Sequence changes in an antibody Fv designed against a Giardia intestinalis trafficking protein particle complex subunit

Target sequence: MPPLQFYVYRRSGALLYFRAFEHADDAPMDMLAGLLFALRRSSVALTPGEDARLEFFKTDTYTCHIYETASGYWFVFLTRPESKPLSDELQAIYRDIFVPTVVKNLEWIPATSFQNNEAFTHALDLVVKNMPD

Starting Fv, heavy chain (HC) and light chain (LC): VH: EVQLLESGGGLVQPGGSLRLSCAASGINEDEVFTLYWVRQAPGKGLEWIGSISMLIGDTTYYADSAKGRFTISRDNSKNTLYLQMNSLRAEDTAVYYCARRQLFSKDSSGLWGQGTLVTVSS VL: DIQMTQSPSSLSASVGDRVTITCQASESISPKDLAWYQQKPGKAPKLLIYRLDELASGVPSRFSGSGSGTDFTLTISSLQPEDFATYYCQQYYLLTSKGDTFGGGTKVEIK

Predicted starting complex, target first:
């Protein structure tokens, strides 16, 4: 299933990037970071001694897919509920798009917004357009 | 239907140069994919040589065996991939294949050309 | 770069046999980054399996792929005369083709 929306957060909660591909009336945009933080904290508490990471959760309205990087970013797709997990796709976006276009951009200050990064946006749009149904 | 056709192979002396071409036909302009070169020396296995991806502009990647001697480029207007080979050695003798892979490896058909033979011999 | 070690280098089997070919990566890889190819003499390689266990178009269901971590397996459940070929594993990347590697190949001979 194609994604509806894409987000990048710092683990601390700041929104660094947002893109909508389709309208999502019930999208939890402003509260999503807080929800992810709370869910991650609960997940860690339930699996002591393991490096457990939340990969997705489902609601009646959408599925939220998450990839957390070692450097403390959350890469998030919001999809229709029926979507299969997309954590591998998010990891590929981090490795093959974010790193070359954002991290290697000498003008970018780490952990800050990259909302106006045209190279990242163009590549992201191509990826989403070409995702499997 | 999408087809790949390699050309430009032949006999060349050690130290010489040769340019291979891969013509792609039937490709939908809306599809994003990676084009790559793989070679196979006589009686040997498959060796990836390098690739070009269009995801973030034209980005090329090379195997260690090709770095500094081979250059991959393409002509968007003709859907043609090139492999420029310089300083050729006897161990570069092989059949050279052009291949394509779609993003996320979603291409269940897998697309390879039929190959072109390069012989490096005195 | 990742090295792919394939075994055996050759095998002989009878029609109807179950055939197993293994491929080992020098470091752990994502299962979705693995493919298998079939090559007959004088022909280009043909994709059999991509993303670990997904059959390519037109490939018979007797072919299957499995594995995780560093260890991967191609299985032919009931060998047919047309399966006489050399088989290669390949490690690749979902979005780019930076540093693809092939295994050394396994020649399957019908005996």
């Amino acid at each position: 299933m194609p994604p509806l929306q894409f987000y990048v957060y710092r683990r601390s909660g700041a929104l660094l990037y947002f893109r909508a591909f389709e309208h999502a009336d019930d999208a939890p945009m402003d509260m999503l970071a807080g929800l992810l933080f709370a869910l991650r904290r609960s997940s860690v508490a339930l699996t002591p001694g393991e490096d457990a990471r939340l990969e997705f959760f489902k609601t009646d309205t959408y599925t939220c897919h998450i990839y957390e990087t070692a450097s403390g970013y959350w890469f998030v797709f919001l999809t229709r509920p029926e979507s299969k997990p997309l954590s591998d796709e998010l990891q590929a976006i981090y490795r093959d798009i974010f790193v070359p276009t954002v991290v290697k951009n000498l003008e970018w200050i780490p952990a800050t917004s990259f909302q106006n990064n045209e190279a990242f946006t163009h590549a992201l749009d191509l990826v989403v357009k070409n995702m499997p149904d | 239907e999408v087809q790949l056709l390699e050309s430009g192979g032949g006999l060349v002396q050690p130290g010489g140069s040769l340019r291979l071409s891969c013509a792609a036909s039937g490709i939908n302009e809306d599809e994003v994919f990676t084009l790559y070169w793989v070679r196979q020396a006589p009686g040997k296995g498959l060796e990836w040589i390098g690739s070009i991806s269009m995801l973030i502009g034209d980005t090329t990647y090379y195997a260690d065996s090709a770095k500094g001697r081979f250059t991959i480029s393409r002509d968007n207007s003709k859907n043609t991939l090139y492999l420029q080979m310089n300083s050729l050695r006897a161990e570069d003798t092989a059949v050279y294949y052009c291949a394509r892979r779609q993003l996320f490896s979603k291409d269940s058909s897998g697309l390879w050309g039929q190959g072109t033979l390069v012989t490096v011999s005195s | 770069d990742i090295q792919m070690t394939q075994s055996p280098s050759s095998l002989s089997a009878s029609v109807g046999d179950r055939v197993t070919i293994t491929c080992q990566a020098s470091e752990s890889i994502s299962p979705k980054d693995l493919a298998w190819y079939q090559q007959k003499p004088g022909k280009a390689p043909k994709l059999l399996i991509y993303r670990l266990d997904e059959l390519a178009s037109g490939v018979p269901s007797r072919f299957s792929g499995s594995g995780s971590g560093t260890d991967f397996t191609l299985t032919i459940s009931s060998l047919q005369p047309e399966d006489f070929a050399t088989y290669y594993c390949q490690q690749y990347y979902l979005l780019t083709s930076k540093g693809d590697t092939f295994g050394g190949g396994t020649k399957v001979e019908i005996k």

The site is largely helical, spanning Asp88 to Thr101 and Ala123 to Asn130, followed by loop residues Met131 and Pro132. Hydrophobic side chains from the Fv meet Ile97, Ala123 and Val127, with charged residues around the rim. Numbering is sequential along each chain, and residues without an HC or LC label belong to the target. All structures and binding outcomes here are computed, not measured. Each mutant is built from, and compared with, the best design so far.

1. HC D30P+L55I with LC L94Q is predicted to impair binding. HC Pro30 loses the aspartate's salt bridge to Lys129, and HC Ile55 keeps Ala123 but gives up Ile97 and Val127. LC Gln94 makes no lasting contact. Polar links from HC Lys106 and LC Lys98 also disappear, so the cost may be shared.

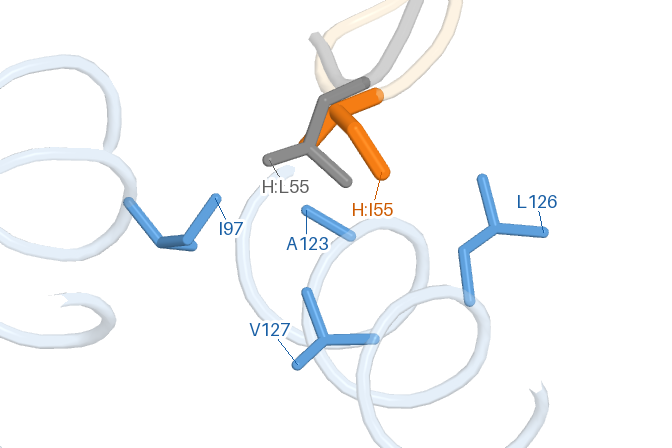
HC L55I near Ile97, Ala123 and Val127, with the old side chain gray, the new one orange and target residues blue. Throughout, dashed lines are the polar contacts of just the one model drawn; the text counts only contacts that most of the models share.

2. HC L55I+L103M with LC Y93F+K98R is expected to leave affinity about the same. HC Ile55 holds Ile97 and Ala123, though not Val127. HC Met103 retains Val127 and Asn130, LC Phe93 still grazes Arg95, and LC Arg98 preserves the salt bridge to Asp96. These conservative changes suggest that L55I alone does not explain mutant 1.

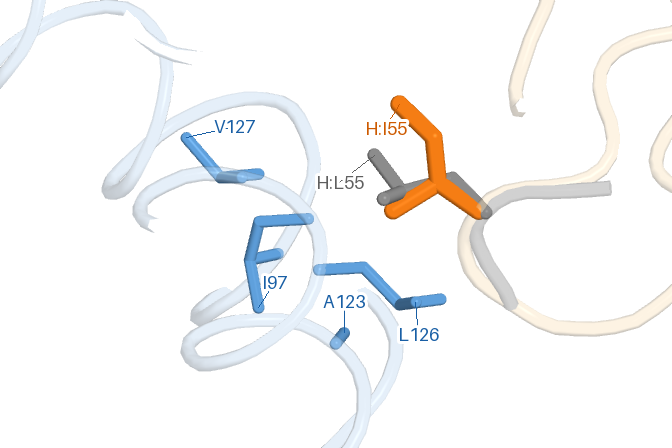
HC L55I beside Ile97, Ala123, Leu126 and Val127.

3. HC D30N with LC L95N+K98L is expected to be a much weaker binder. No reliable pose emerges. The changes remove the charges paired with Lys129 and Asp96, and put a polar amide where LC Leu95 lay against Ala92, Ile93, Ile97 and Val127, a plausibly poor match for that hydrophobic surface.

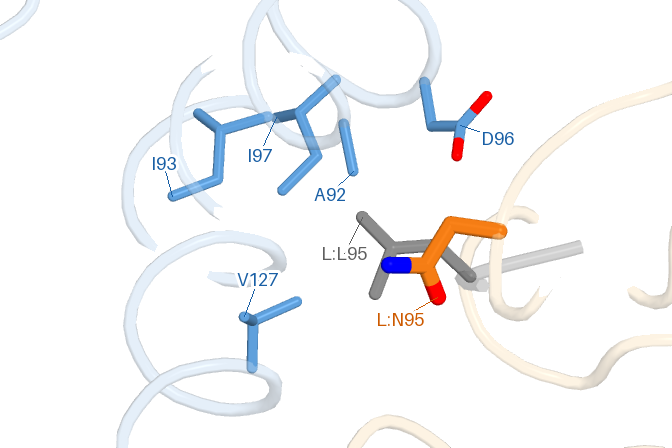
LC L95N with Ala92, Ile93, Asp96, Ile97 and Val127.

4. HC L55Y+I56L with LC S30Y is predicted to be very damaging. The complex cannot be modelled with confidence. Tyrosine may be too bulky for the space HC Leu55 fills among Ile97, Ala123 and Val127, although the other changes could contribute.

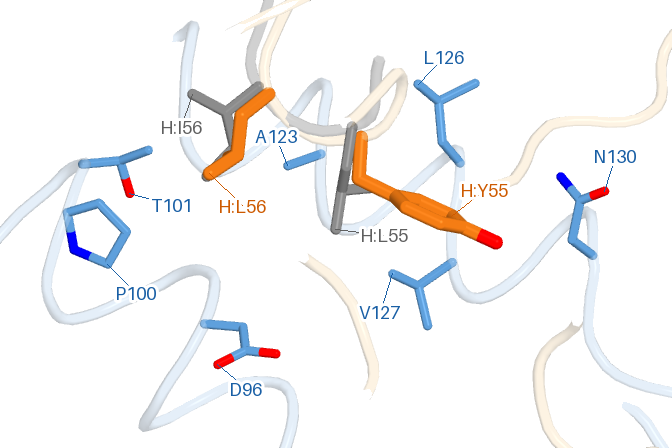
HC L55Y+I56L near Pro100, Thr101, Ala123 and Val127.

5. HC M54Y with LC S30Y+R51V is expected to reduce affinity sharply. The original residues only brush Leu126, Asp88 and Pro132, respectively, and the mutant has no dependable pose. Crowding by the tyrosines is possible, but such faint contacts do not explain the result.

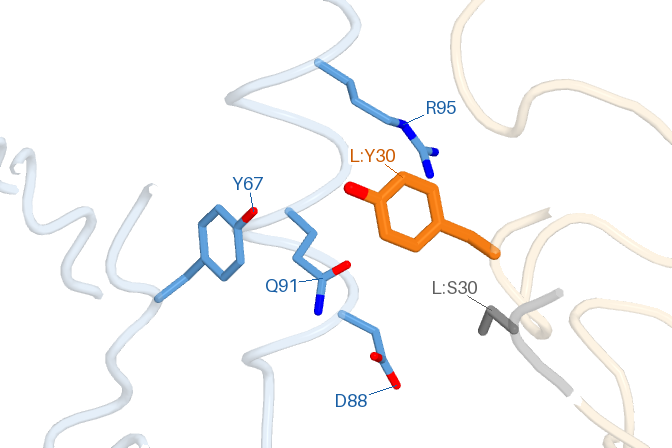
LC S30Y near Tyr67, Asp88, Gln91 and Arg95.

6. HC I56L with LC L94V+K98R is predicted to be tolerated, with no clear gain. HC Leu56 keeps Pro100 but loses Thr101, while HC Leu55 picks up Leu126. LC Val94 grazes Ala92, and LC Arg98 again pairs with Asp96. I56L therefore seems an unlikely cause of the loss in mutant 4.

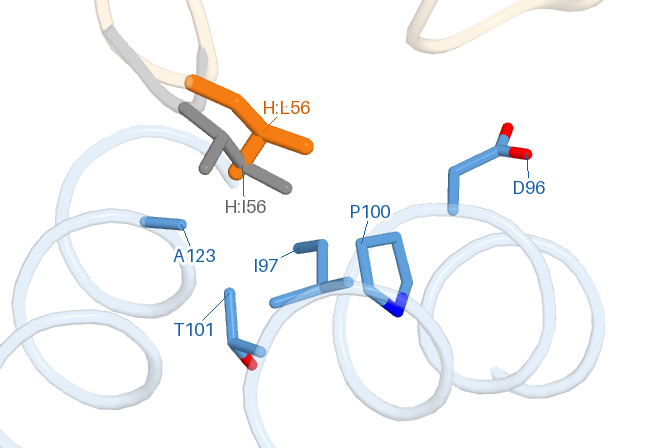
HC I56L beside Ile97, Pro100 and Thr101.

7. HC L55E with LC S30Q+L94V is predicted to impair binding severely. Its placement on the target is uncertain. Since LC L94V was tolerated in mutant 6, a likelier cause is the carboxylate at HC 55, which would be costly to bury against Ile97 and Val127. LC S30Q is not excluded.

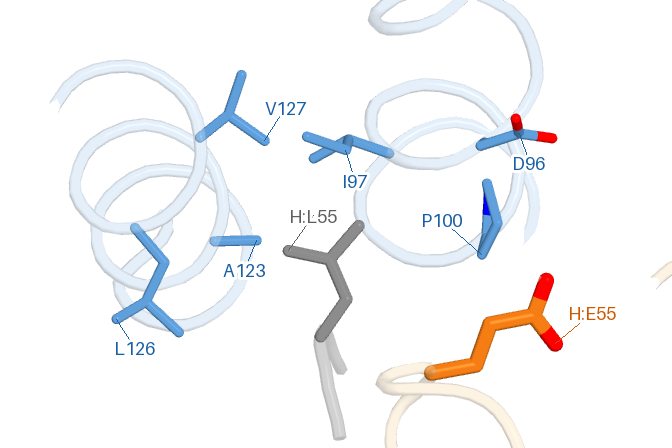
HC L55E, superimposed on the earlier design's pose, near Ile97, Ala123 and Val127.

8. HC E31D+T34N+K106P with LC T96I is expected to be a stronger binder. HC Pro106 gives up the lysine's contact with Pro132 and its hydrogen bond to the Asn130 backbone, and HC Asp31 and Asn34 make no steady contact. LC Ile96 still rests on Asp96, while LC Leu94 gains Glu89. Proline may stiffen the third HC loop, but no change is isolated. All four are carried forward.

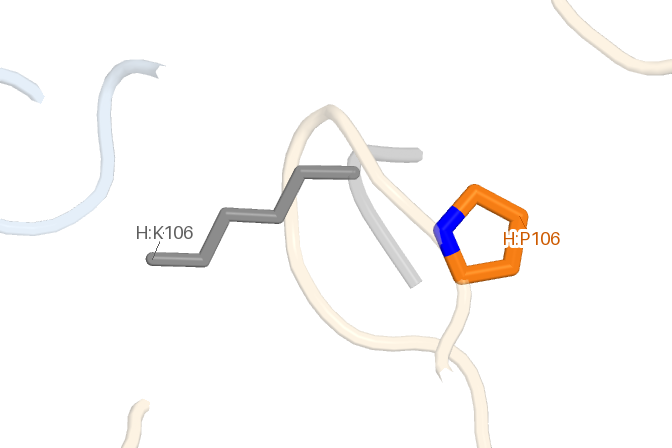
HC K106P, with the old binder superimposed on the new pose and no target residue close enough to draw.

9. HC N28T+Q102A+L103Y is predicted to be harmful. HC positions 28 and 102 have no stable contact before or after. HC Tyr103 leaves the leucine's partners, Val127 and Asn130, for Pro132 and a hydrogen bond to Glu89. The new bond apparently does not repay the lost packing.

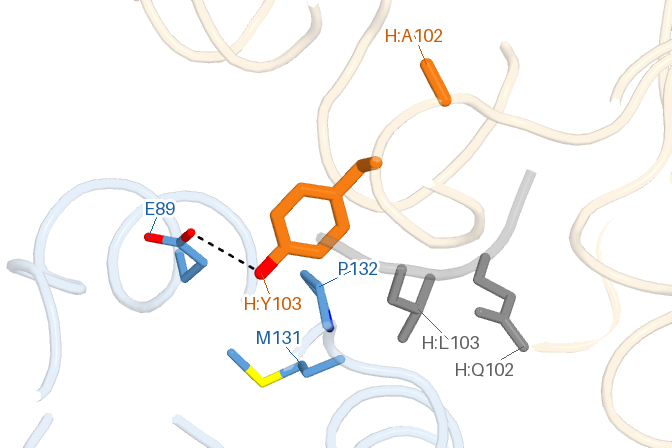
HC L103Y+Q102A near Glu89, Met131 and Pro132, with the old binder superimposed on the new pose.

10. HC I56L+L103H with LC L95I is expected to reduce affinity greatly. No convincing pose is found. With HC I56L tolerated earlier, suspicion falls on the other two changes. Histidine brings a polar ring to Val127, and isoleucine branches closer to the backbone than LC Leu95, perhaps spoiling the fit against Ala92 and Val127.

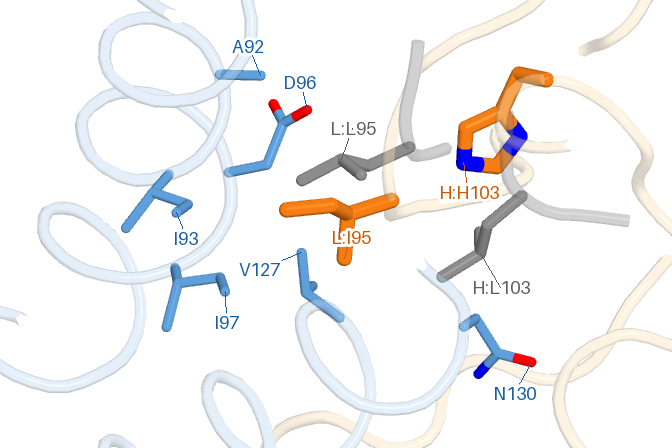
LC L95I and HC L103H with Ala92, Asp96, Val127 and Asn130.

11. HC V32F+L55A+F104L is predicted to be highly damaging. The model settles on no trustworthy arrangement. HC Val32, which lay against Leu126 and Asn130, becomes much larger, while HC Leu55 shrinks. Leucine at HC 104 probably cannot cover the surface that phenylalanine spans across Glu89, Val127, Asn130, Met131 and Pro132.

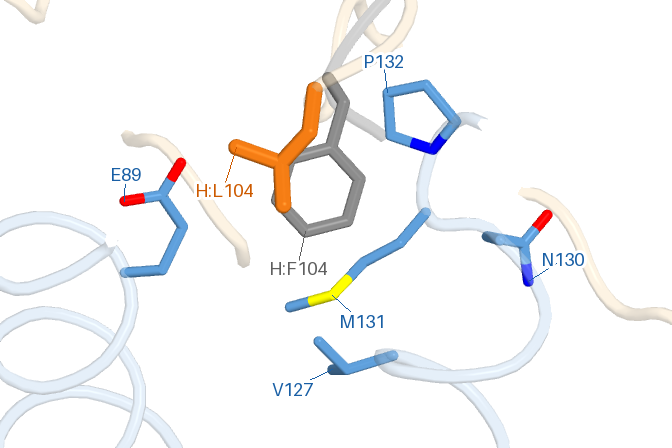
HC F104L with Glu89, Val127, Asn130, Met131 and Pro132.

12. HC L55M+I56K+F104I is expected to be a far weaker binder. Here too the pose is unresolved. The HC 104 ring is again removed, lysine brings charge to the contact with Pro100 and Thr101, and flexible methionine replaces a branched residue beside Ile97. Their effects cannot be separated.

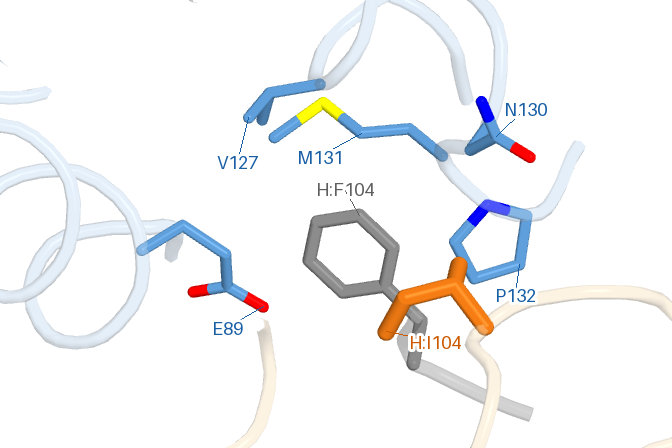
HC F104I, superimposed on the earlier design's pose, near Glu89, Val127 and Pro132.

13. HC L55A+F104I+S105T is predicted to impair binding heavily. It yields no credible complex. HC Ser105 had no steady contact, so the likelier explanation is that trimming HC Leu55 and HC Phe104 together leaves the surface around Val127 poorly covered.

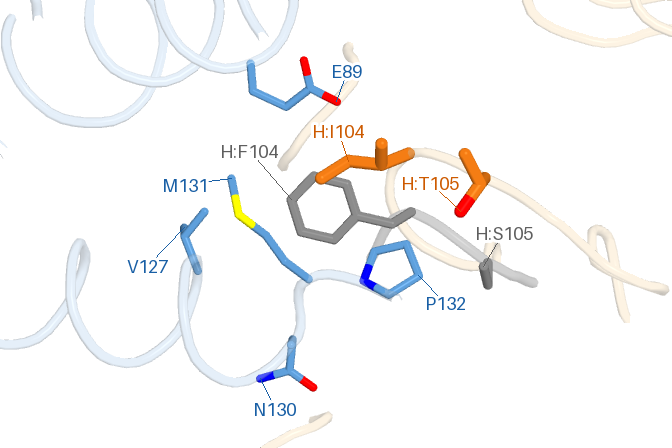
HC F104I+S105T near Glu89, Val127, Met131 and Pro132.

14. HC L103S with LC Y93T+L94M+I96R is expected to reduce affinity substantially. Without a reliable pose, only the old contacts offer clues. Serine is probably too small and polar to replace HC Leu103 on Val127. The LC changes simultaneously alter the side chains facing Glu89, Ala92, Arg95 and Asp96.

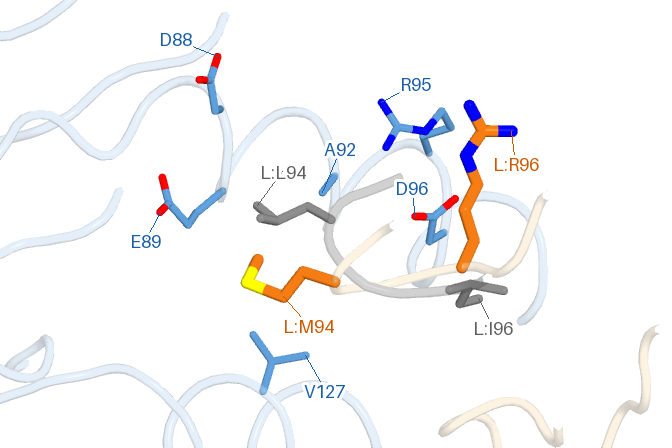
LC L94M+I96R with Glu89, Ala92, Arg95 and Asp96.

15. LC P31S+S97A+K98P is expected to enhance affinity. None of the new residues touches the target consistently. Replacing LC Lys98 removes a salt bridge to Asp96, but also a positive charge close to Arg95. Relief of that repulsion or a better-shaped loop could explain the gain, though neither is established. All three changes are carried forward.

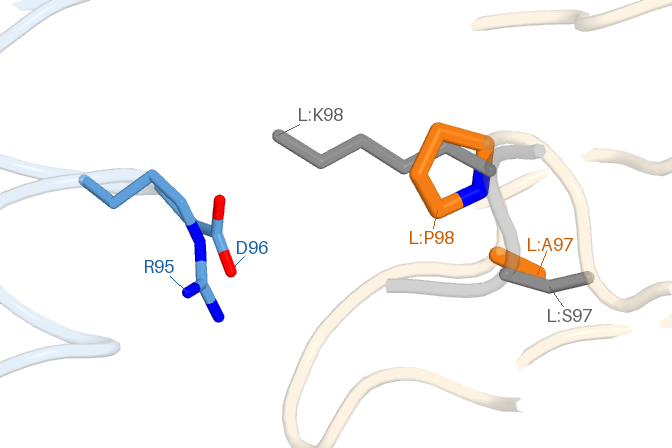
LC K98P+S97A beside Arg95 and Asp96.

16. HC V32I+L103W+F104W with LC S30I is predicted to be very harmful. HC Ile32 and both tryptophans keep their predecessors' partners, and LC Ile30 reaches Gln91. A salt bridge between LC Arg51 and Asp88 is lost, while one between LC Asp33 and Arg95 forms. These contacts do not account for so large a drop, though the larger rings may fit less well.

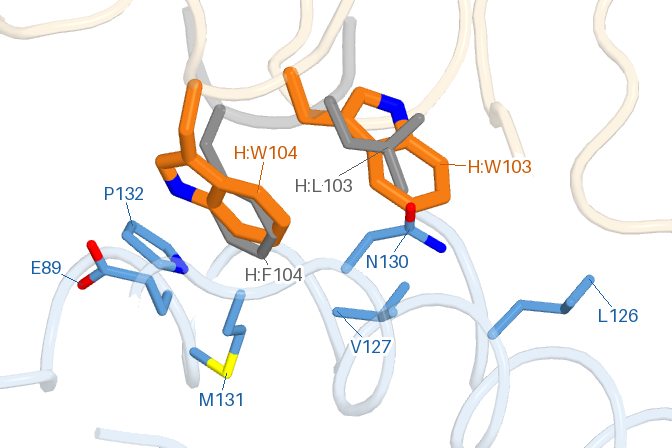
HC F104W+L103W with Glu89, Val127, Asn130, Met131 and Pro132.

The best design overall is mutant 15, which combines HC E31D+T34N+K106P with LC P31S+T96I+S97A+K98P. It is expected to be a much stronger binder than the starting Fv, and its interface is modelled with moderate confidence.

Final Fv: VH: EVQLLESGGGLVQPGGSLRLSCAASGINEDDVFNLYWVRQAPGKGLEWIGSISMLIGDTTYYADSAKGRFTISRDNSKNTLYLQMNSLRAEDTAVYYCARRQLFSPDSSGLWGQGTLVTVSS VL: DIQMTQSPSSLSASVGDRVTITCQASESISSKDLAWYQQKPGKAPKLLIYRLDELASGVPSRFSGSGSGTDFTLTISSLQPEDFATYYCQQYYLLIAPGDTFGGGTKVEIK

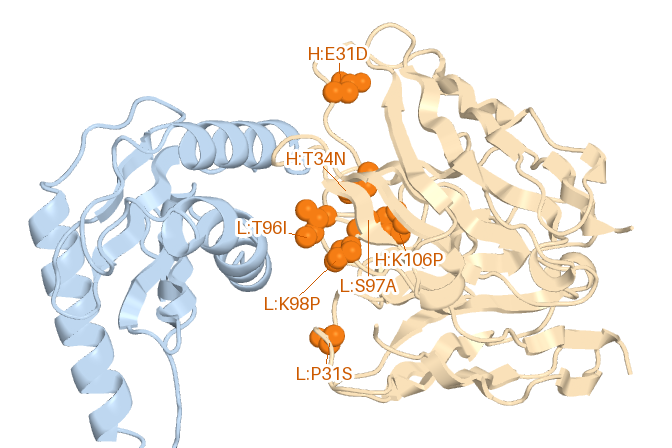
The whole final complex, with the target pale blue, the binder pale orange and side chains that differ from the start as orange spheres.

The predictions favor a closely fitted hydrophobic core around Val127, formed by HC Leu55, HC Leu103, HC Phe104 and LC Leu95. HC 55 suits leucine, with isoleucine tolerated in one combination, and HC 103 accepts leucine or methionine. Every mutant replacing HC Phe104 or LC Leu95 is predicted to bind far more weakly, although each carries other changes.

Around this core, the favored residues are mostly aliphatic: HC Val32 on Leu126, isoleucine or leucine at HC 56 on Pro100, LC Leu94 on Glu89 and Ala92, and LC Ile96 on Asp96. LC Arg51 supplies a salt bridge to Asp88. The polar contacts of HC Lys106 and LC Lys98 appear dispensable, as each gives way to proline in a mutant with improved predicted binding. The predictions argue against making core side chains polar, charged, much smaller or bulkier, and against trading packing on Val127 for a hydrogen bond at the rim.